# A nanobody against a Clostridium HNH endonuclease

The target was an HNH endonuclease from Clostridium, or possibly one domain of it.

Target sequence: MDKKCIVCGHPYPEEHHVVYRSQQSAMINCPHNKIPLCYEHHRGNKSPHMDRNLDVKYKREFQERLEYLFSIKECYLEGEVQAILMIQKKDVRKIVKTLCVVIMGDDVGYKREDIIKQAMGGRLYG

Starting nanobody: QVQLVESGGGSVQAGGSLRLSCAASGTILSIEVAGWFRQAPGKEREGVAALFTENGFRYYADSVKGRFTVSLDNAKNTVYLQMNSLKPEDTALYYCAAEITVRRSGGTNRIGIYWGQGTQVTVSA

The predicted pose of the binder on its target:
């Protein structure tokens, strides 16, 4: 309706998941992890599936977005992570359950660097 | 093309209030995430507040929670930081930063992060 392919402007794009389900399933429903690509740029020869440099470029851009989204505080509560990523409680638990905890007053939280790495599928790009 | 310009800084006595503004100007744009940051002399820059426009989520650094309020006027593309009950520890250069979607010619959109130049806030005892 209102979205167009970010490469060519073609209407009615598909949603490309920058971090794949196989890389981090918790991020599949995260709106920040979706970019609009037309059929040609999503599935064709000029797509991230056929061009590793383009795949890495989209992942670096997404990582930079996450770095900004988590730039206000050094550590975040689980509920804050959920609100920032716009994902469901079961999915945020997948992200934080394996991370080292940090004491935040009467609560426990997680370091932003650890959250970002886990959201990116356990690795950082760039 | 896109510029963020802060205003509203100044000097105030402890307990006072200031309202900072950050105007986004340029072509057709939409602010996705608005943030305020500050840097005191000799210290690292720290986050103050953020507003996510899609879900309305706001969050604040613990040191300002309850005293500061971030808001956005979409019609003016202007982000505000209302600072109440100011303390000398709030003295800093305040920056806005925003994730902004810009509509480009040819119908494509670009998302980027833009920073202002900062406005000084000084709170005297």
């Amino acid at each position: 309706m209102d979205k167009k392919c970010i490469v060519c402007g073609h209407p009615y794009p598909e949603e490309h998941h920058v971090v794949y389900r196989s890389q981090q399933s918790a991020m599949i429903n995260c709106p920040h992890n979706k970019i609009p690509l037309c059929y040609e740029h999503h599935r064709g020869n000029k797509s991230p599936h056929m061009d590793r440099n383009l795949d890495v470029k989209y992942k670096r851009e997404f990582q930079e977005r996450l770095e900004y989204l988590f730039s206000i505080k050094e550590c975040y509560l689980e509920g804050e992570v959920q609100a920032i990523l716009m994902i469901q409680k079961k999915d945020v638990r997948k992200i934080v359950k394996t991370l080292c905890v940090v004491i935040m007053g009467d609560d426990v939280g997680y370091k932003r660097e650890d959250i970002i790495k886990q959201a990116m599928g356990g690795r950082l790009y760039g | 093309q896109v510029q963020l310009v802060e205003s509203g800084g100044g000097s105030v006595q402890a307990g006072g209030s200031l309202r900072l503004s950050c105007a986004a100007s340029g072509t057709i744009l939409s602010i996705e995430v608005a943030g305020w940051f500050r840097q005191a002399p000799g210290k690292e820059r720290e986050g103050v507040a953020a507003l996510f426009t899609e879900n309305g989520f706001r969050y604040y650094a613990d040191s300002v929670k309850g005293r500061f309020t971030v808001s956005l006027d979409n019609a003016k593309n202007t982000v505000y930081l209302q600072m109440n009950s100011l303390k000398p520890e709030d003295t800093a250069l305040y920056y806005c930063a925003a994730e902004i979607t810009v509509r480009r010619s040819g119908g494509t959109n670009r998302i980027g992060i833009y920073w202002g130049q900062g406005t000084q806030v000084t709170v005297s005892a």

The site combined a helical face, bearing target residues R65, Y68, L69, A83 and I84, with neighboring loops, including the one at the N-terminus. Numbering runs sequentially along each chain and follows no antibody scheme.

Nothing was measured: the structures were computed, and every effect on binding reflects how a prediction model judged the interface. Each step was made on the current lead, the best design so far, and compared with it.

## V to Y at position 33

In CDR1, V33 rested against target Y68 and L69. The tyrosine variant was a poorer predicted binder. It could not be placed with confidence, perhaps because the ring was too large for a space suited to valine.

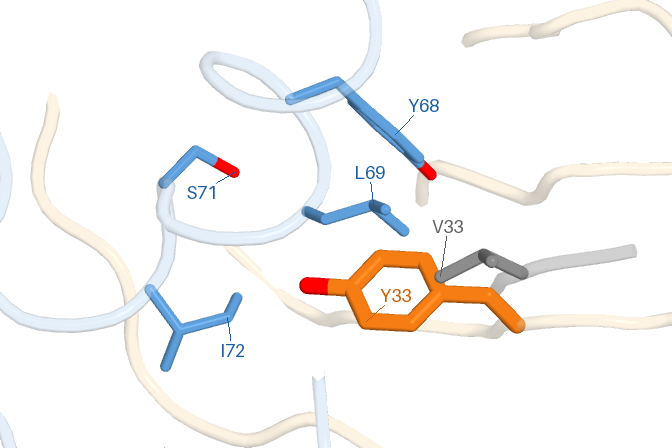
V to Y at position 33 near target Y68, L69, S71 and I72, with the old side chain gray, the new one orange and target residues blue. Only one of the repeated predictions is pictured each time, with dashes for its possible hydrogen bonds; a bond that most other predictions lack is treated as absent in the text.

## A to L at position 97

A97 of CDR3 touched target Y68 and hydrogen-bonded to it through the backbone. Leucine was expected to reduce affinity. No reliable pose emerged; a larger side chain may have prevented the close approach that this bond required.

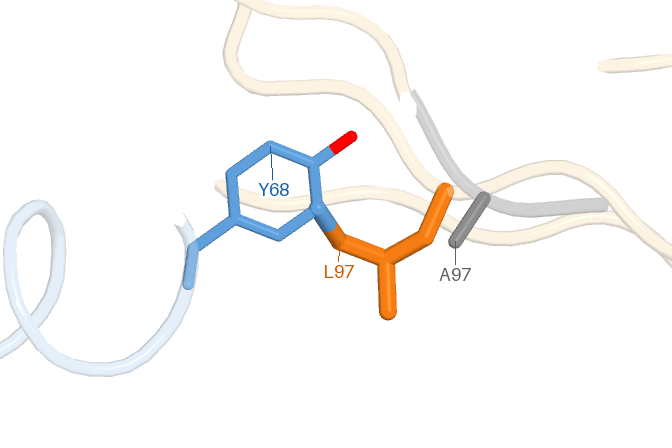
A to L at position 97, beside target Y68.

## I to M at position 113

Target Y68 also contacted I113, farther along CDR3. Methionine there underperformed in silico and left the binding geometry uncertain. Although similarly hydrophobic, it is unbranched and more flexible, and may have supported the tyrosine less firmly.

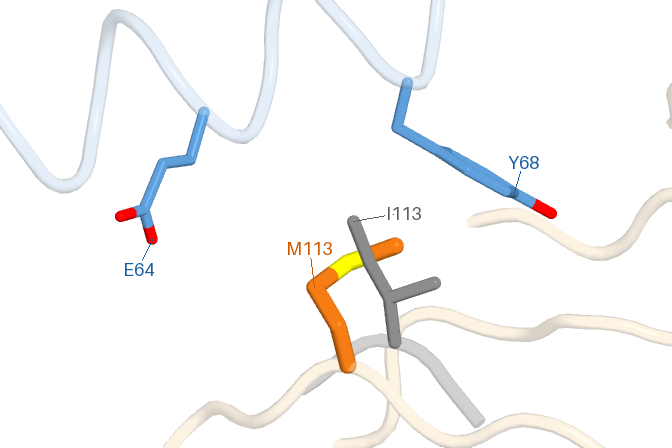
I to M at position 113, with target E64 and Y68.

## E to D at position 99

E99 in CDR3 formed a salt bridge with target R65 and lay against Y68. Predicted binding improved with aspartate, and this variant became the current lead. D99 kept both interactions and also packed against R65, suggesting that the shorter acid made a more compact charge pair.

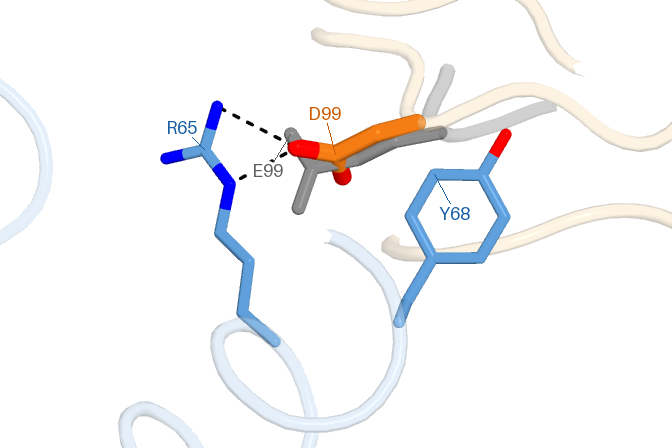
E to D at position 99, next to target R65 and Y68.

## G to D at position 106 and R to F at position 110

Neither of these CDR3 residues had a steady contact with the target. Together, the substitutions were predicted to be harmful. The new side chains found no steady partners either, while binder R103 came near the similarly positive target K4. Repulsion or altered loop shape may have contributed, but neither substitution could be singled out.

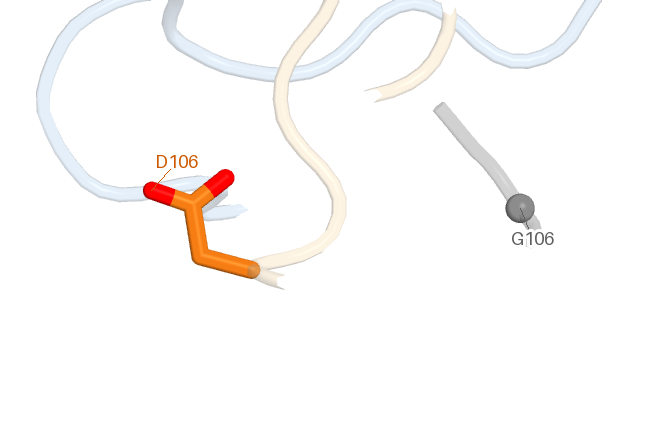
G to D at position 106, with the old binder laid onto the new pose and no target residue close enough to draw.

## R to D at position 110

This step reversed the charge of binder R110, which had no lasting target contact. The variant was a much poorer predicted binder, with no dependable pose. Direct contacts did not explain this. Since both variants lacking the arginine underperformed, it may have helped organize CDR3.

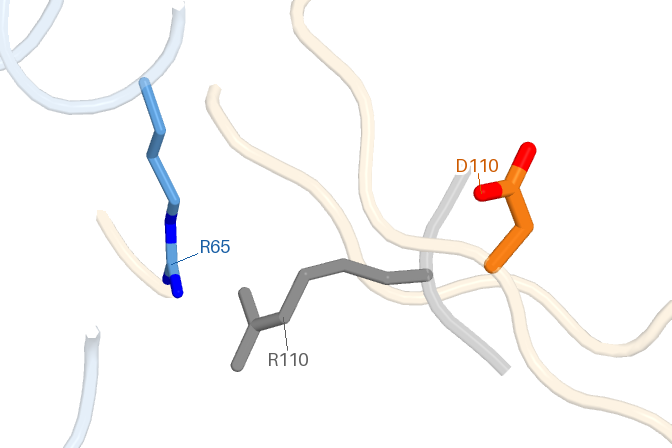
R to D at position 110, shown with target R65.

## G to N at position 35 and D to T at position 99

The backbone of G35 in CDR1 hydrogen-bonded to target Y68, while binder D99 touched that tyrosine and paired with R65. Predicted binding fell sharply, and the complex could not be modelled confidently. Threonine cannot form a salt bridge, and asparagine may have crowded Y68; their separate effects remained unknown.

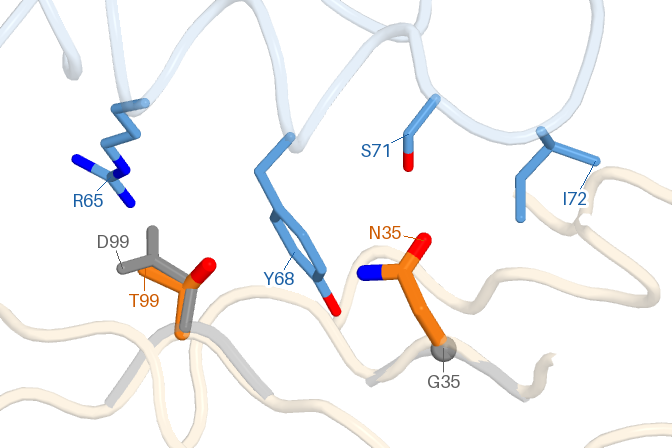
G to N at position 35 and D to T at position 99, laid onto the earlier design's pose near target R65, Y68, S71 and I72.

## F to W at position 57

F57 of CDR2 lay across helical target residues E80, A83 and I84. Tryptophan was expected to reduce affinity greatly. Its variant had no convincing placement, possibly because the fused rings overfilled the space beside the helix.

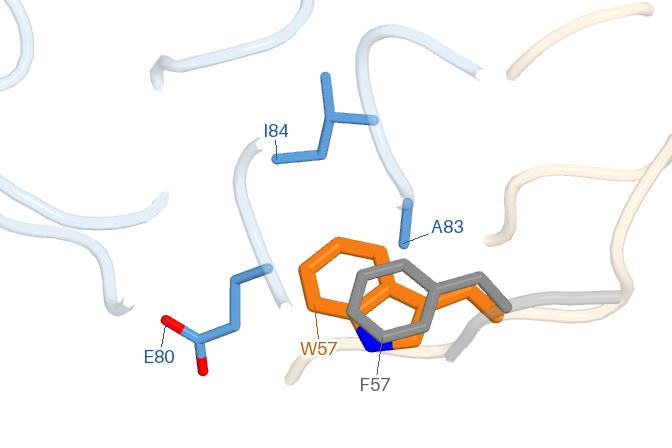
F to W at position 57, by target E80, A83 and I84.

## T to F at position 101 and N to D at position 109

In CDR3, T101 had no steady target contact and N109 only grazed target I6. The double variant outperformed the current lead in silico by a wide margin and replaced it.

F101 settled against target K3 and P36, whose aliphatic carbons suit an aromatic ring. D109 touched target K4 and hydrogen-bonded to its backbone. Binder L29 also reached target M1, and binder R103 packed on K4 despite their like charges. This broader hold on the N-terminal loop probably explained the gain, which belonged to the pair.

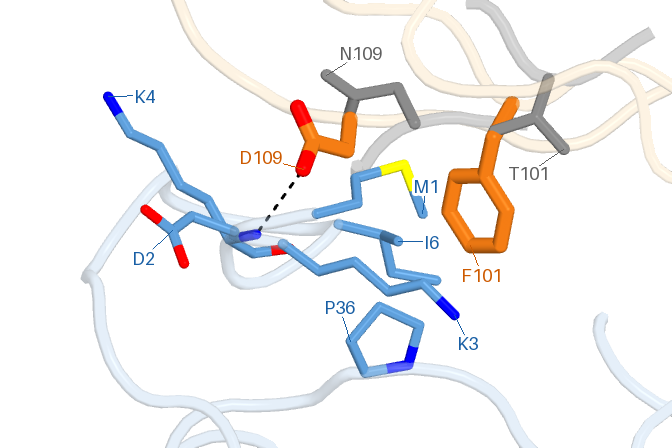
T to F at position 101 and N to D at position 109, with target M1, D2, K3, K4, I6 and P36.

## I to L at position 111

I111 in CDR3 leaned on target R65. Changing it to leucine reduced predicted binding. Leucine still touched R65, so the contacts offered no explanation, though the shifted branch point may have affected the fit.

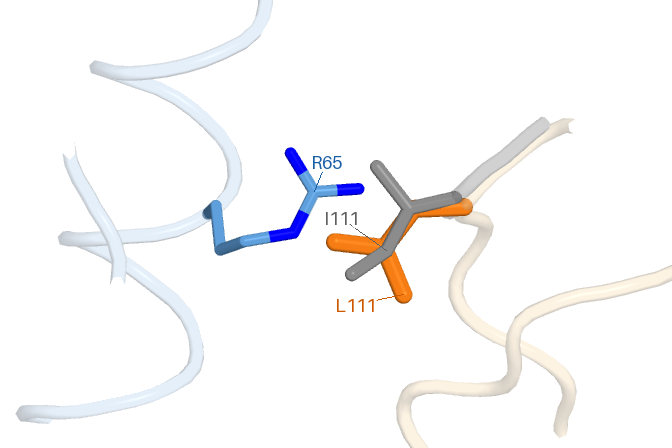
I to L at position 111, alongside target R65.

## L to K at position 29 and F to I at position 101

L29 of CDR1 contacted target M1, and binder F101 contacted K3 and P36. These substitutions were jointly predicted to be very harmful. K29 still met M1, but I101 had no steady partner, and binder R103 lost its contact with target K4 and a hydrogen bond to the D2 backbone. Isoleucine may have lacked the ring's reach, although the added lysine could also have been responsible.

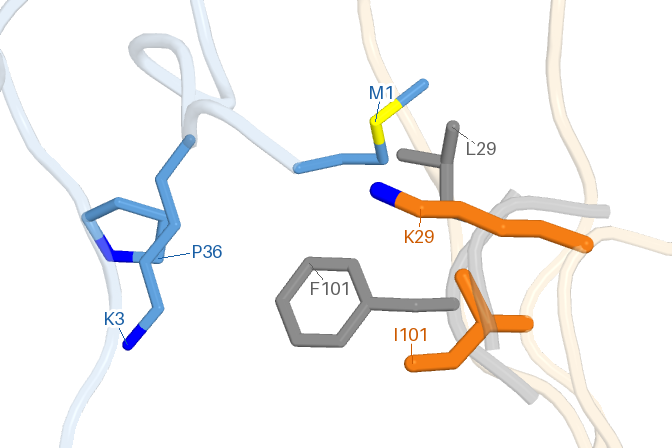
L to K at position 29 and F to I at position 101, near target M1, K3 and P36.

## F to L at position 52

F52 in CDR2 packed against target L69 and I84. Leucine was expected to enhance affinity substantially, and the variant became the current lead. L52 kept I84 and exchanged L69 for M86, while binder A97 and D99 stopped packing on target Y68. The smaller side chain may have let CDR2 seat better on this hydrophobic patch, outweighing the lost contacts.

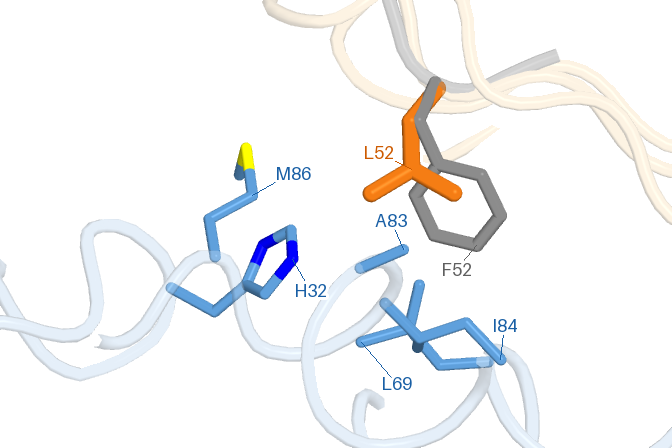
F to L at position 52, among target H32, L69, A83, I84 and M86.

## D to L at position 109

Binder D109 touched target K4 and hydrogen-bonded to its backbone. With leucine, the design underperformed in silico. L109 packed on target K3 and K4 but could not make the bond. Binder F101 lost K3 and P36, and binder R103 lost its bond to D2, suggesting that aspartate had positioned its neighbors.

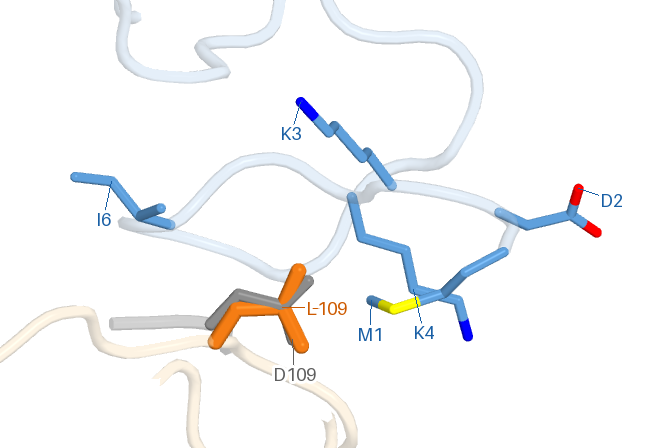
D to L at position 109, with target M1, D2, K3, K4 and I6.

## D to Y at position 109

The same aspartate, bonded to the target K4 backbone, was next changed to tyrosine. This gave a poorer predicted binder. Y109 touched target K3 and K4 and hydrogen-bonded to the D2 backbone, yet binder F101 and R103 suffered the same losses as with leucine. A small acid apparently suited this lysine-bearing loop better than either larger, neutral residue.

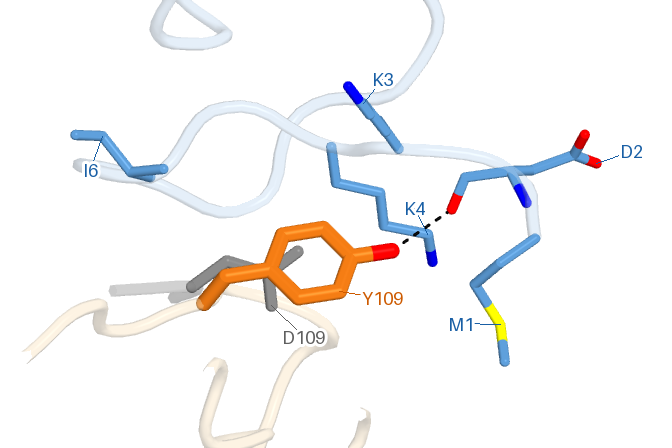
D to Y at position 109, with target M1, D2, K3, K4 and I6.

## F to W at position 101

Binder F101 sat against target K3 and P36. Tryptophan left predicted binding essentially unchanged, so phenylalanine was retained. W101 kept both contacts and added target I6, while binder L29 reached K3. There seemed to be room for a larger ring, but no clear benefit.

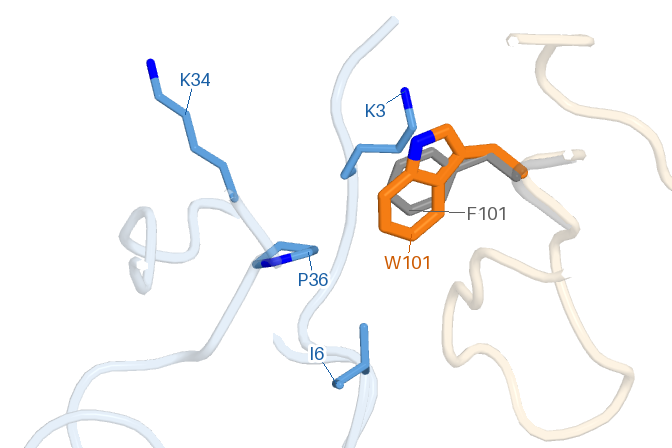
F to W at position 101, near target K3, I6, K34 and P36.

## E to Y at position 54

E54 of CDR2 rested on target M86. Tyrosine was predicted to be harmful. It preserved that contact, but R104 in CDR3 lost a hydrogen bond to the target I6 backbone. The ring may have shifted the nanobody, though local contacts did not reveal how.

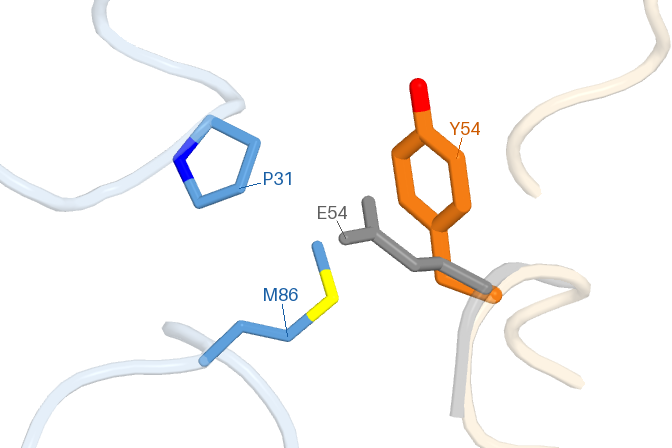
E to Y at position 54, beside target P31 and M86.

## The resulting design

The best design carried F to L at position 52, E to D at position 99, T to F at position 101 and N to D at position 109. It was a far better predicted binder than the starting nanobody, with a confidently modelled interface.

Final sequence: QVQLVESGGGSVQAGGSLRLSCAASGTILSIEVAGWFRQAPGKEREGVAALLTENGFRYYADSVKGRFTVSLDNAKNTVYLQMNSLKPEDTALYYCAADIFVRRSGGTDRIGIYWGQGTQVTVSA

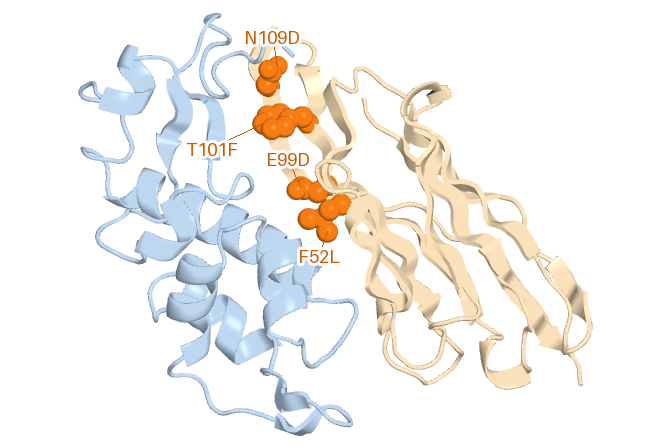
The final complex, with the target pale blue, the binder pale orange and side chains that differ from the start as orange spheres.

## What the target wanted from a binder

Around target Y68, the predictions favored compact binder residues: V33, G35 and A97, with branched I113 nearby. Target R65 was best met by a short acid at binder position 99, supported by I111. Around target I84 and M86, they favored leucine at binder position 52 and phenylalanine at 57. Binder F37, A50, N55 and Y59 also contributed contacts but were never varied.

At the target's N-terminal loop, the predictions favored an aromatic ring at binder position 101 and aspartate at 109, with binder R103 and R104 hydrogen-bonding to the target backbone. They argued against added bulk at binder positions 33, 54, 57 and 97, large neutral residues at 109, and an acid in place of R110, even though that arginine made no steady contact with the target.